User: The target is a cyanobacterial ribosomal RNA large subunit methyltransferase H, possibly just one domain of it.

Target sequence: MQGVKARIIAVGKIKKKWIAAGVNEYLKRLPRMEIQEIKDTGKEKEAEKILAMLKQYDNLIVLSEDGEMFDSIELSQLLNQEMAQDVVFAIGGQDGVSETLKQSARRVLSLSRLTFPHELARLILVEQIYRAQTIINHQSYHR

Starting nanobody: QVQLVESGGGLVQPGRSLRLSCAASGYGFKLAFAAWYRQAPGKQRELVASINFLGGTDYADSVKGRFTISRDNGKNTVYLQMNSLKPEDTAVYYCNVGPGKYWGQGTQVTVSS

Here is the predicted structure of the unmutated complex.
Amino acid sequence: MQGVKARIIAVGKIKKKWIAAGVNEYLKRLPRMEIQEIKDTGKEKEAEKILAMLKQYDNLIVLSEDGEMFDSIELSQLLNQEMAQDVVFAIGGQDGVSETLKQSARRVLSLSRLTFPHELARLILVEQIYRAQTIINHQSYHR
Amino acid sequence: QVQLVESGGGLVQPGRSLRLSCAASGYGFKLAFAAWYRQAPGKQRELVASINFLGGTDYADSVKGRFTISRDNGKNTVYLQMNSLKPEDTAVYYCNVGPGKYWGQGTQVTVSS
């Protein structure tokens, strides 16, 4: 197991350079990680696009403020499953995600009770995926 | 709100088959993601099989080739066909349907000579 394999499908581009730099720094440590961006077209059209991008064996995880809370250990367990399915995270735009997208997901998770701008939420997710990788590999990053 | 009704467990001899069913009901609920878990005495609950929104299936290594998960969207029901059962398959089997928070009460499967 060389590293966590996952995809992020995110609505919108990262406009803030410091956030883009942060995301890229963590991606250097996540060689099996992909981020795919889609246009901000409203949450119903975004849901249709995201669902159309799923491959036959993808395991969809939707991030939403009303999702279940989780901690870093729980995320590592989700990503450390021995089944063959690829994990795909979906992050909505400024207006969030549709109920249609949530109903198709394996899990709907919340990063925090706090509200974050969607660009910052993307950075936080990438950092948490890296943290999960260090937990899986027994590295000392997570305390 | 969603209600789950599991059935199909029992006592069988090694090499035999069982079929588990998990029927989901609730106003407006449509089954998409589903999974079967099992928990043997003294062990942690483990994921056995899953079926995603697109019908893609996945299996634990210990059951590949012997177990088949399937879904009937018209009946809002997920199935686990368990062939060539072994004593190590003995466990309580739980149905889980997405998005991740609906669990059945479990059905006992015992494989013993």
């Amino acid at each position: 197991m060389q590293g966590v394999k996952a995809r992020i499908i995110a609505v919108g581009k990262i406009k803030k350079k410091w956030i883009a730099a942060g995301v890229n720094e963590y991606l250097k440590r996540l060689p099996r990680m992909e981020i795919q961006e889609i246009k901000d077209t409203g949450k119903e059209k975004e849901a249709e696009k995201i669902l159309a991008m799923l491959k036959q064996y993808d395991n969809l995880i939707v991030l939403s403020e009303d999702g279940e809370m989780f901690d870093s250990i729980e995320l590592s367990q989700l990503l450390n499953q021995e089944m063959a399915q690829d994990v795909v995270f979906a992050i909505g735009g400024q207006d969030g995600v549709s109920e249609t997208l949530k109903q198709s997901a394996r899990r709907v998770l919340s990063l925090s009770r706090l509200t974050f701008p969607h660009e910052l939420a993307r950075l936080i997710l990438v950092e948490q995926i890296y943290r999960a990788q260090t937990i899986i590999n027994h590295q000392s990053y997570h305390r | 709100q969603v209600q789950l009704v599991e059935s199909g467990g029992g006592l069988v001899q090694p090499g035999r088959s069982l079929r588990l069913s998990c029927a989901a009901s609730g106003y407006g609920f449509k089954l998409a993601f589903a999974a079967w878990y099992r928990q043997a005495p003294g062990k942690q609950r483990e994921l056995v099989a899953s079926i995603n929104f697109l019908g893609g299936t996945d299996y634990a290594d210990s059951v590949k080739g012997r177990f088949t998960i399937s879904r009937d969207n018209g009946k809002n029901t997920v199935y686990l066909q368990m062939n060539s059962l072994k004593p190590e398959d003995t466990a309580v089997y739980y149905c889980n349907v997405g998005p991740g928070k609906y669990w059945g009460q479990g059905t006992q499967v015992t494989v013993s000579s």

Where does the nanobody sit?

Model: Against the target's stretches around Leu51 to Asp58 and Ser104 to Val108, and near its Met83. Structures and outcomes alike are computed, with no experimental confirmation. Numbering runs sequentially along each chain, with no antibody scheme. Each trial makes replacements in the best binder so far, the parent.

User: What would you expect G56R, in CDR2, to do to binding?

Model: Probably weaken it. The binder's Gly56 only grazes the target's Gln56 and Tyr57, and with arginine there is no reliable pose. A long side chain may not fit this parent's arrangement. The replacement is dropped.

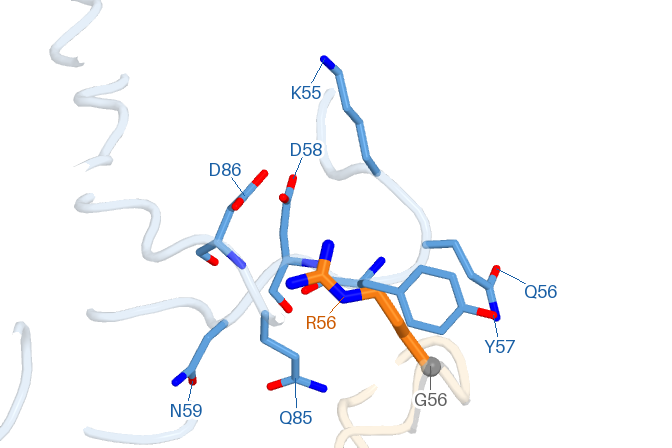
G56R laid onto the parent's pose near target Gln56 and Tyr57, with the old side chain gray, the new one orange and target residues blue. Throughout, dashed lines are the polar contacts of just the one model drawn; some don't hold up in repeat predictions, and the text doesn't count them.

User: Are F29M, N52Q and T57I together harmful or helpful?

Model: Harmful, the prediction says, so the parent stays. Binder Phe29 and Thr57 hardly meet the target, but Asn52 in CDR2 hydrogen-bonds to the backbone of target Gln56 and Asp58. Glutamine's extra length might spoil that geometry, though the variant has no dependable pose and no replacement is tested alone.

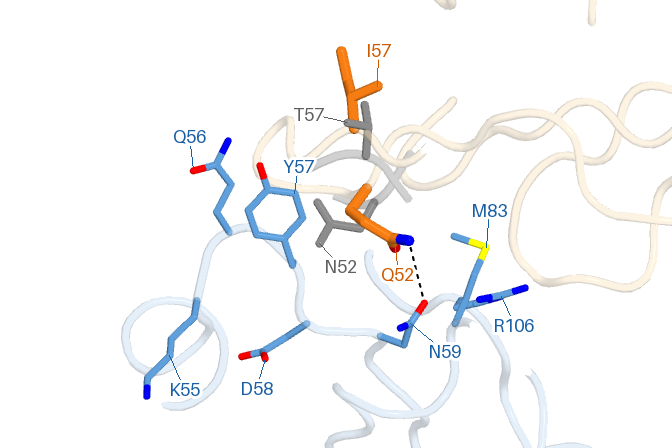
N52Q and T57I near target Gln56, Tyr57 and Asp58.

User: Are S50M and Y59P likely to hurt the interaction?

Model: No, they should help, and both enter the parent. In CDR2, Ser50 only brushes target Met83, whereas methionine packs against target Asn59, Met83 and Gln85. Binder position 59 skims Met83 before and after. The longer, hydrophobic side chain at 50 plausibly fills a gap, but the credit belongs to the pair.

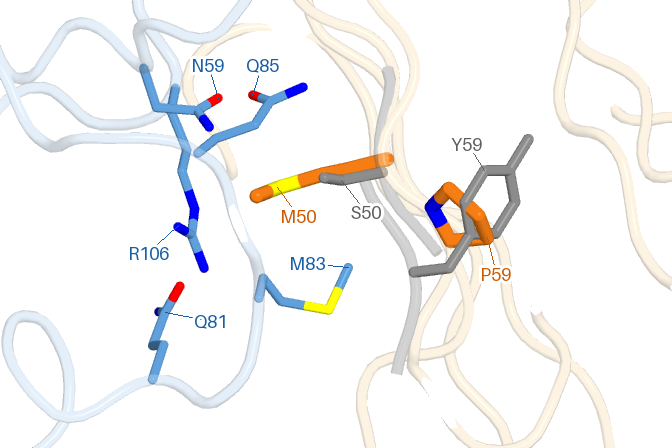
S50M and Y59P near target Asn59, Met83 and Gln85.

User: What should F33Y do to binding strength?

Model: Probably lower it, so it is not kept. In CDR1, Phe33 rests against target Arg106. Tyrosine keeps that packing and adds a hydrogen bond to it, but binder Met50 loses its packing on target Met83. In this pose, the new bond may not repay that loss.

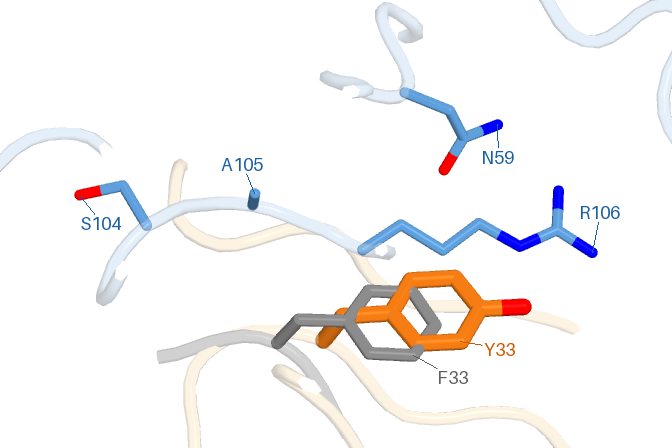
F33Y beside target Ala105 and Arg106.

User: Do Y27F, G55D and G56R together harm or help?

Model: They are predicted to harm, and the parent stands. Binder Tyr27 and Gly55 have no lasting target contact, while the backbone of Gly56 now hydrogen-bonds to target Gln85. The variant cannot be placed reliably. Replacing neighboring glycines may restrict the CDR2 loop, though the cause is not isolated.

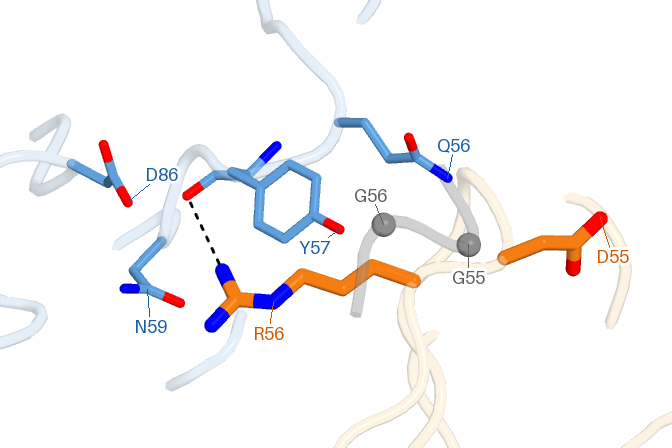
G56R and G55D near target Gln56, Tyr57 and Asn59.

User: Is P99V likely to hurt?

Model: Yes, it likely hurts a great deal, and it is discarded. Pro99 in CDR3 lies lightly along target Lys102, Gln103 and Ala105 to Val108, and valine leaves no credible pose. Such faint contacts hardly explain the loss. Proline's ring restrains the backbone, so it may hold the loop in shape.

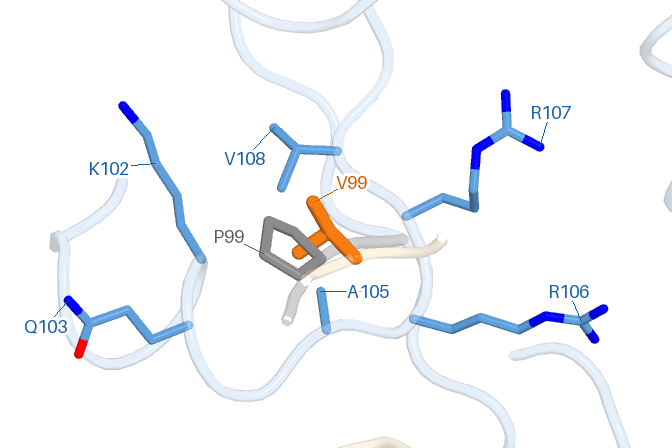
P99V near target Gln103, Arg106 and Val108.

User: What would you expect from Y27F, L31Y and F33Y, all in CDR1?

Model: Probably stronger binding, and all three are carried forward. The pose shifts. Binder Leu31 has no regular partner, but Tyr31 packs on target Leu51 and Thr100 and makes a backbone hydrogen bond with Ser104. Binder Tyr33 extends its packing from target Arg106 to Ser104 and Ala105, and pairs backbone to backbone with Gln103, which Phe27 grazes.

Elsewhere, binder Leu54 gains a backbone hydrogen bond with target Gln56, and binder Asp58 a salt bridge with target Arg106. Binder Met50 trades target Asn59 for Arg106, and both it and framework Leu47 leave target Met83. Broad aromatic rings seem to suit this surface, but F33Y alone fared worse, so its value appears to depend on context.

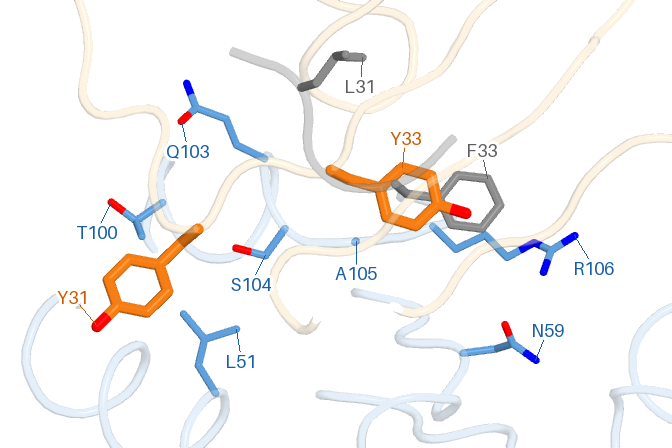
F33Y and L31Y near target Leu51, Thr100, Ser104 and Arg106.

User: Is G56E harmful or helpful?

Model: Very harmful, by prediction, so the parent is unchanged. Binder Gly56 sits lightly by target Gln56 and Tyr57, and glutamate gives no trustworthy pose. Lost flexibility or a negative charge near target Asp58 could be responsible, but the contacts don't settle it.

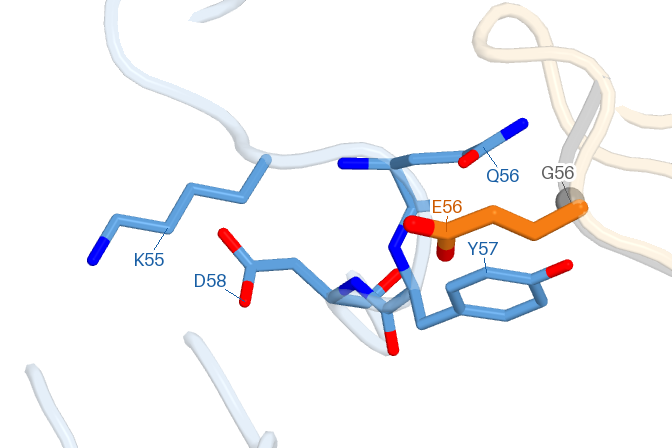
G56E laid onto the parent's pose near target Gln56, Tyr57 and Asp58.

User: Are G28T, A34L, G56R and T57A likely to hurt the interaction?

Model: No, they should improve it, and this becomes the parent. Where glycine offered little, binder Arg56 packs on target Gln56 and Tyr57 and hydrogen-bonds to their backbones and to Asn59, despite the like charge of target Arg106 nearby. Binder Thr28 just reaches target Thr100, position 34 stays out of contact, and Ala57 gives up a faint touch on target Tyr57. Binder Pro99 packs on target Val108 instead of Gln103 and Ala105, and binder Leu54 leaves target Leu54.

Arginine fared poorly here earlier, so the shifted pose or the smaller neighbor at 57 may make room for it.

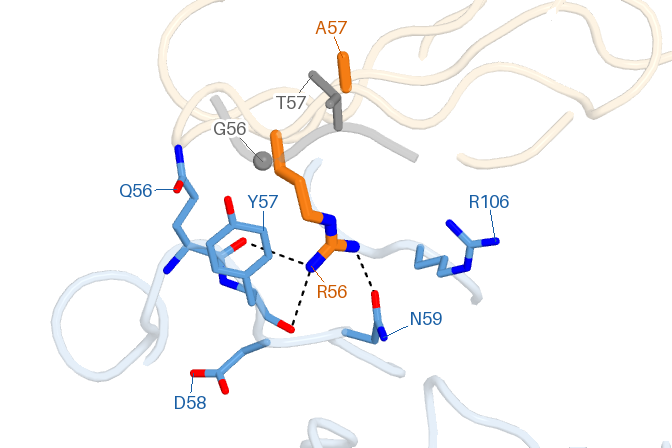
G56R and T57A near target Gln56, Tyr57, Asn59 and Arg106.

User: What should Y31F, F53D, L54V and D58N do to binding?

Model: Probably weaken it sharply, and none is kept. No reliable pose emerges. Binder Tyr31 loses its hydroxyl, Leu54 is shortened beside target Lys55 and Gln56, and Asp58 loses the charge that pairs with target Arg106. Binder Phe53, which packs on target Leu51 and Leu54, becomes an acid, a poor match for leucines. Any of these could contribute.

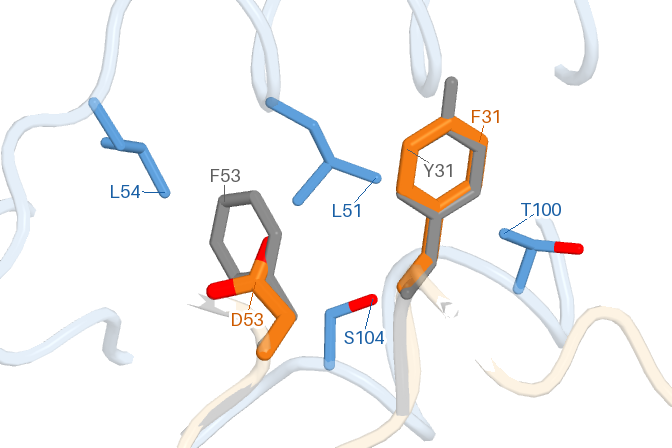
Y31F and F53D laid onto the parent's pose near target Leu51, Leu54 and Thr100.

User: Are G55D and K101L harmful or helpful?

Model: Neither, as predicted, so the parent remains. Binder position 55 grazes target Gln56 either way. In CDR3, Lys101 forms a salt bridge with target Glu99 but sits near the positive Lys102, while leucine packs on target Lys102 and Gln103. Losing an attraction may offset the added packing and relieved repulsion.

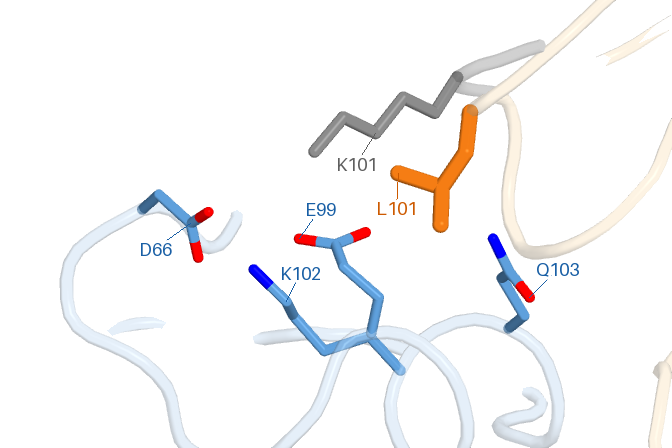
K101L near target Glu99, Lys102 and Gln103.

User: Is M50S likely to hurt?

Model: No, it should actually help, and the parent takes serine back. By now binder Met50 only brushes target Arg106, and serine has no steady contact. Binder Arg56 even loses its hydrogen bonds to target Gln56 and Asn59, so the contacts don't explain the gain. Methionine may have become surplus bulk once its earlier packing disappeared.

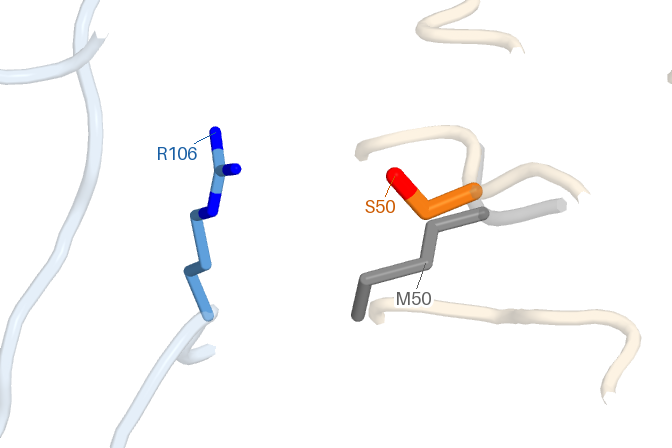
M50S near target Arg106.

User: What would you expect F27Y, Y33D, L54F and Y102M to do?

Model: Probably weaken binding greatly, so all are dropped. The variant lacks a convincing pose. Binder Phe27 and Tyr102 only skim the target around Gln103. Aspartate removes the Tyr33 ring from target Ser104 to Arg106, and phenylalanine may crowd target Lys55 and Gln56, where binder Leu54 fits. Those are likelier causes, though neither is isolated.

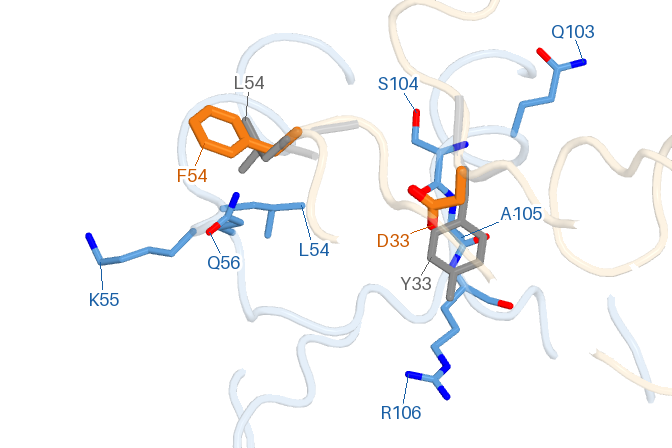
L54F and Y33D laid onto the parent's pose near target Lys55, Gln56 and Arg106.

User: Is Y33K harmful or helpful?

Model: Harmful in the prediction, so tyrosine stays. Lysine keeps the backbone bond with target Gln103 and the packing on Ser104, but loses Ala105 and Arg106. Binder Pro99 also leaves target Arg106. Binder Arg56 regains its lost hydrogen bonds and Lys101 moves away from target Lys102, evidently without compensating. A flat ring seems to suit Arg106 better than a flexible positive chain.

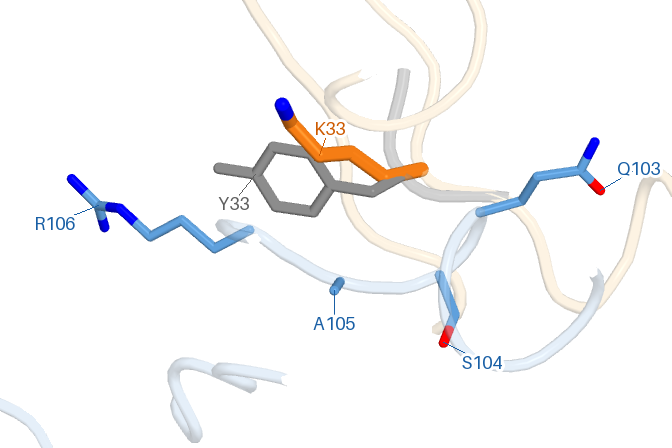
Y33K near target Gln103, Ser104, Ala105 and Arg106.

User: Are Y31F, A32L, Y33V and L54W likely to hurt?

Model: Yes, they likely hurt badly, and the parent holds. No dependable pose is found. Binder Tyr31 loses its hydroxyl near target Thr100, and Tyr33 its ring against Arg106. Bulk is added at binder Ala32, which grazes target Gln103 and Ser104, and at Leu54, beside target Lys55 and Gln56. Lost packing and crowding are both plausible.

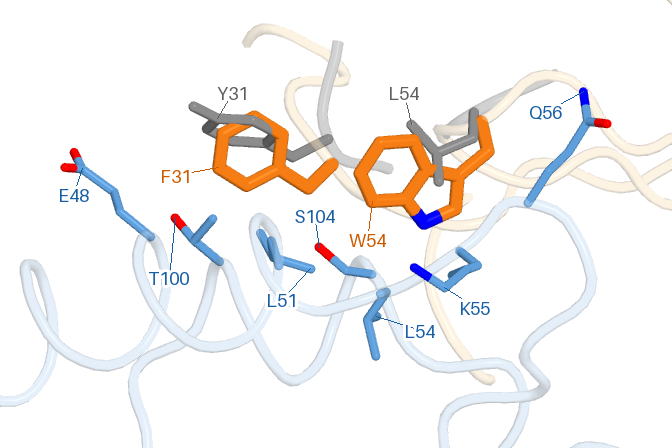
Y31F and L54W laid onto the parent's pose near target Leu51, Gln56 and Thr100.

User: Which design is best overall?

Model: The parent left by M50S. It carries Y27F, G28T, L31Y, F33Y, A34L, G56R, T57A and Y59P, and is predicted to bind far better than the start, with a confidently modelled interface.

Final sequence: QVQLVESGGGLVQPGRSLRLSCAASGFTFKYAYLAWYRQAPGKQRELVASINFLGRADPADSVKGRFTISRDNGKNTVYLQMNSLKPEDTAVYYCNVGPGKYWGQGTQVTVSS

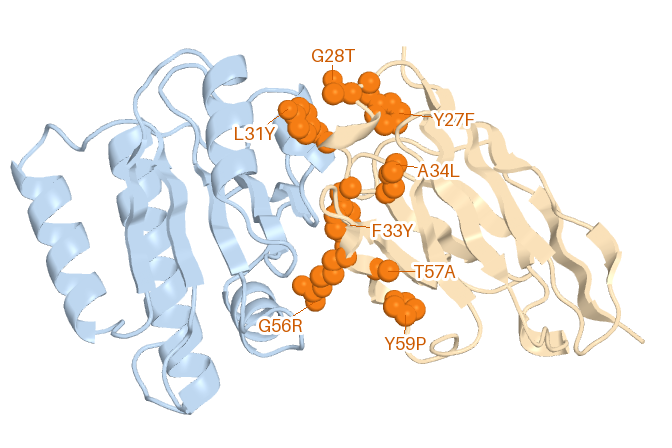
The final complex, with the target pale blue, the binder pale orange and side chains that differ from the start as orange spheres.

User: What does this target want from a binder?

Model: The predictions favor packing combined with backbone hydrogen bonds. In CDR1, that means aromatic rings: Tyr31 on target Leu51 and Thr100, and Tyr33 along target Ser104 to Arg106. In CDR2, they favor a short amide, Asn52, bonding to the backbone of target Gln56, hydrophobic Phe53 on target Leu51 and Leu54, and medium-sized Leu54 against target Lys55 and Gln56. Binder Arg56 suits target Gln56 and Tyr57, but appears to need the right surroundings, and position 50 does better small in this pose. In CDR3, Val97 packs on target Gln103, and rigid Pro99 lies along target Ala105 to Val108.

They disfavor lysine at binder position 33, glutamate at 56 and valine at 99. Less certainly, since these come only in combinations, they argue against acids at 33 or 53, removing the hydroxyl at 31 and resizing the side chain at 54.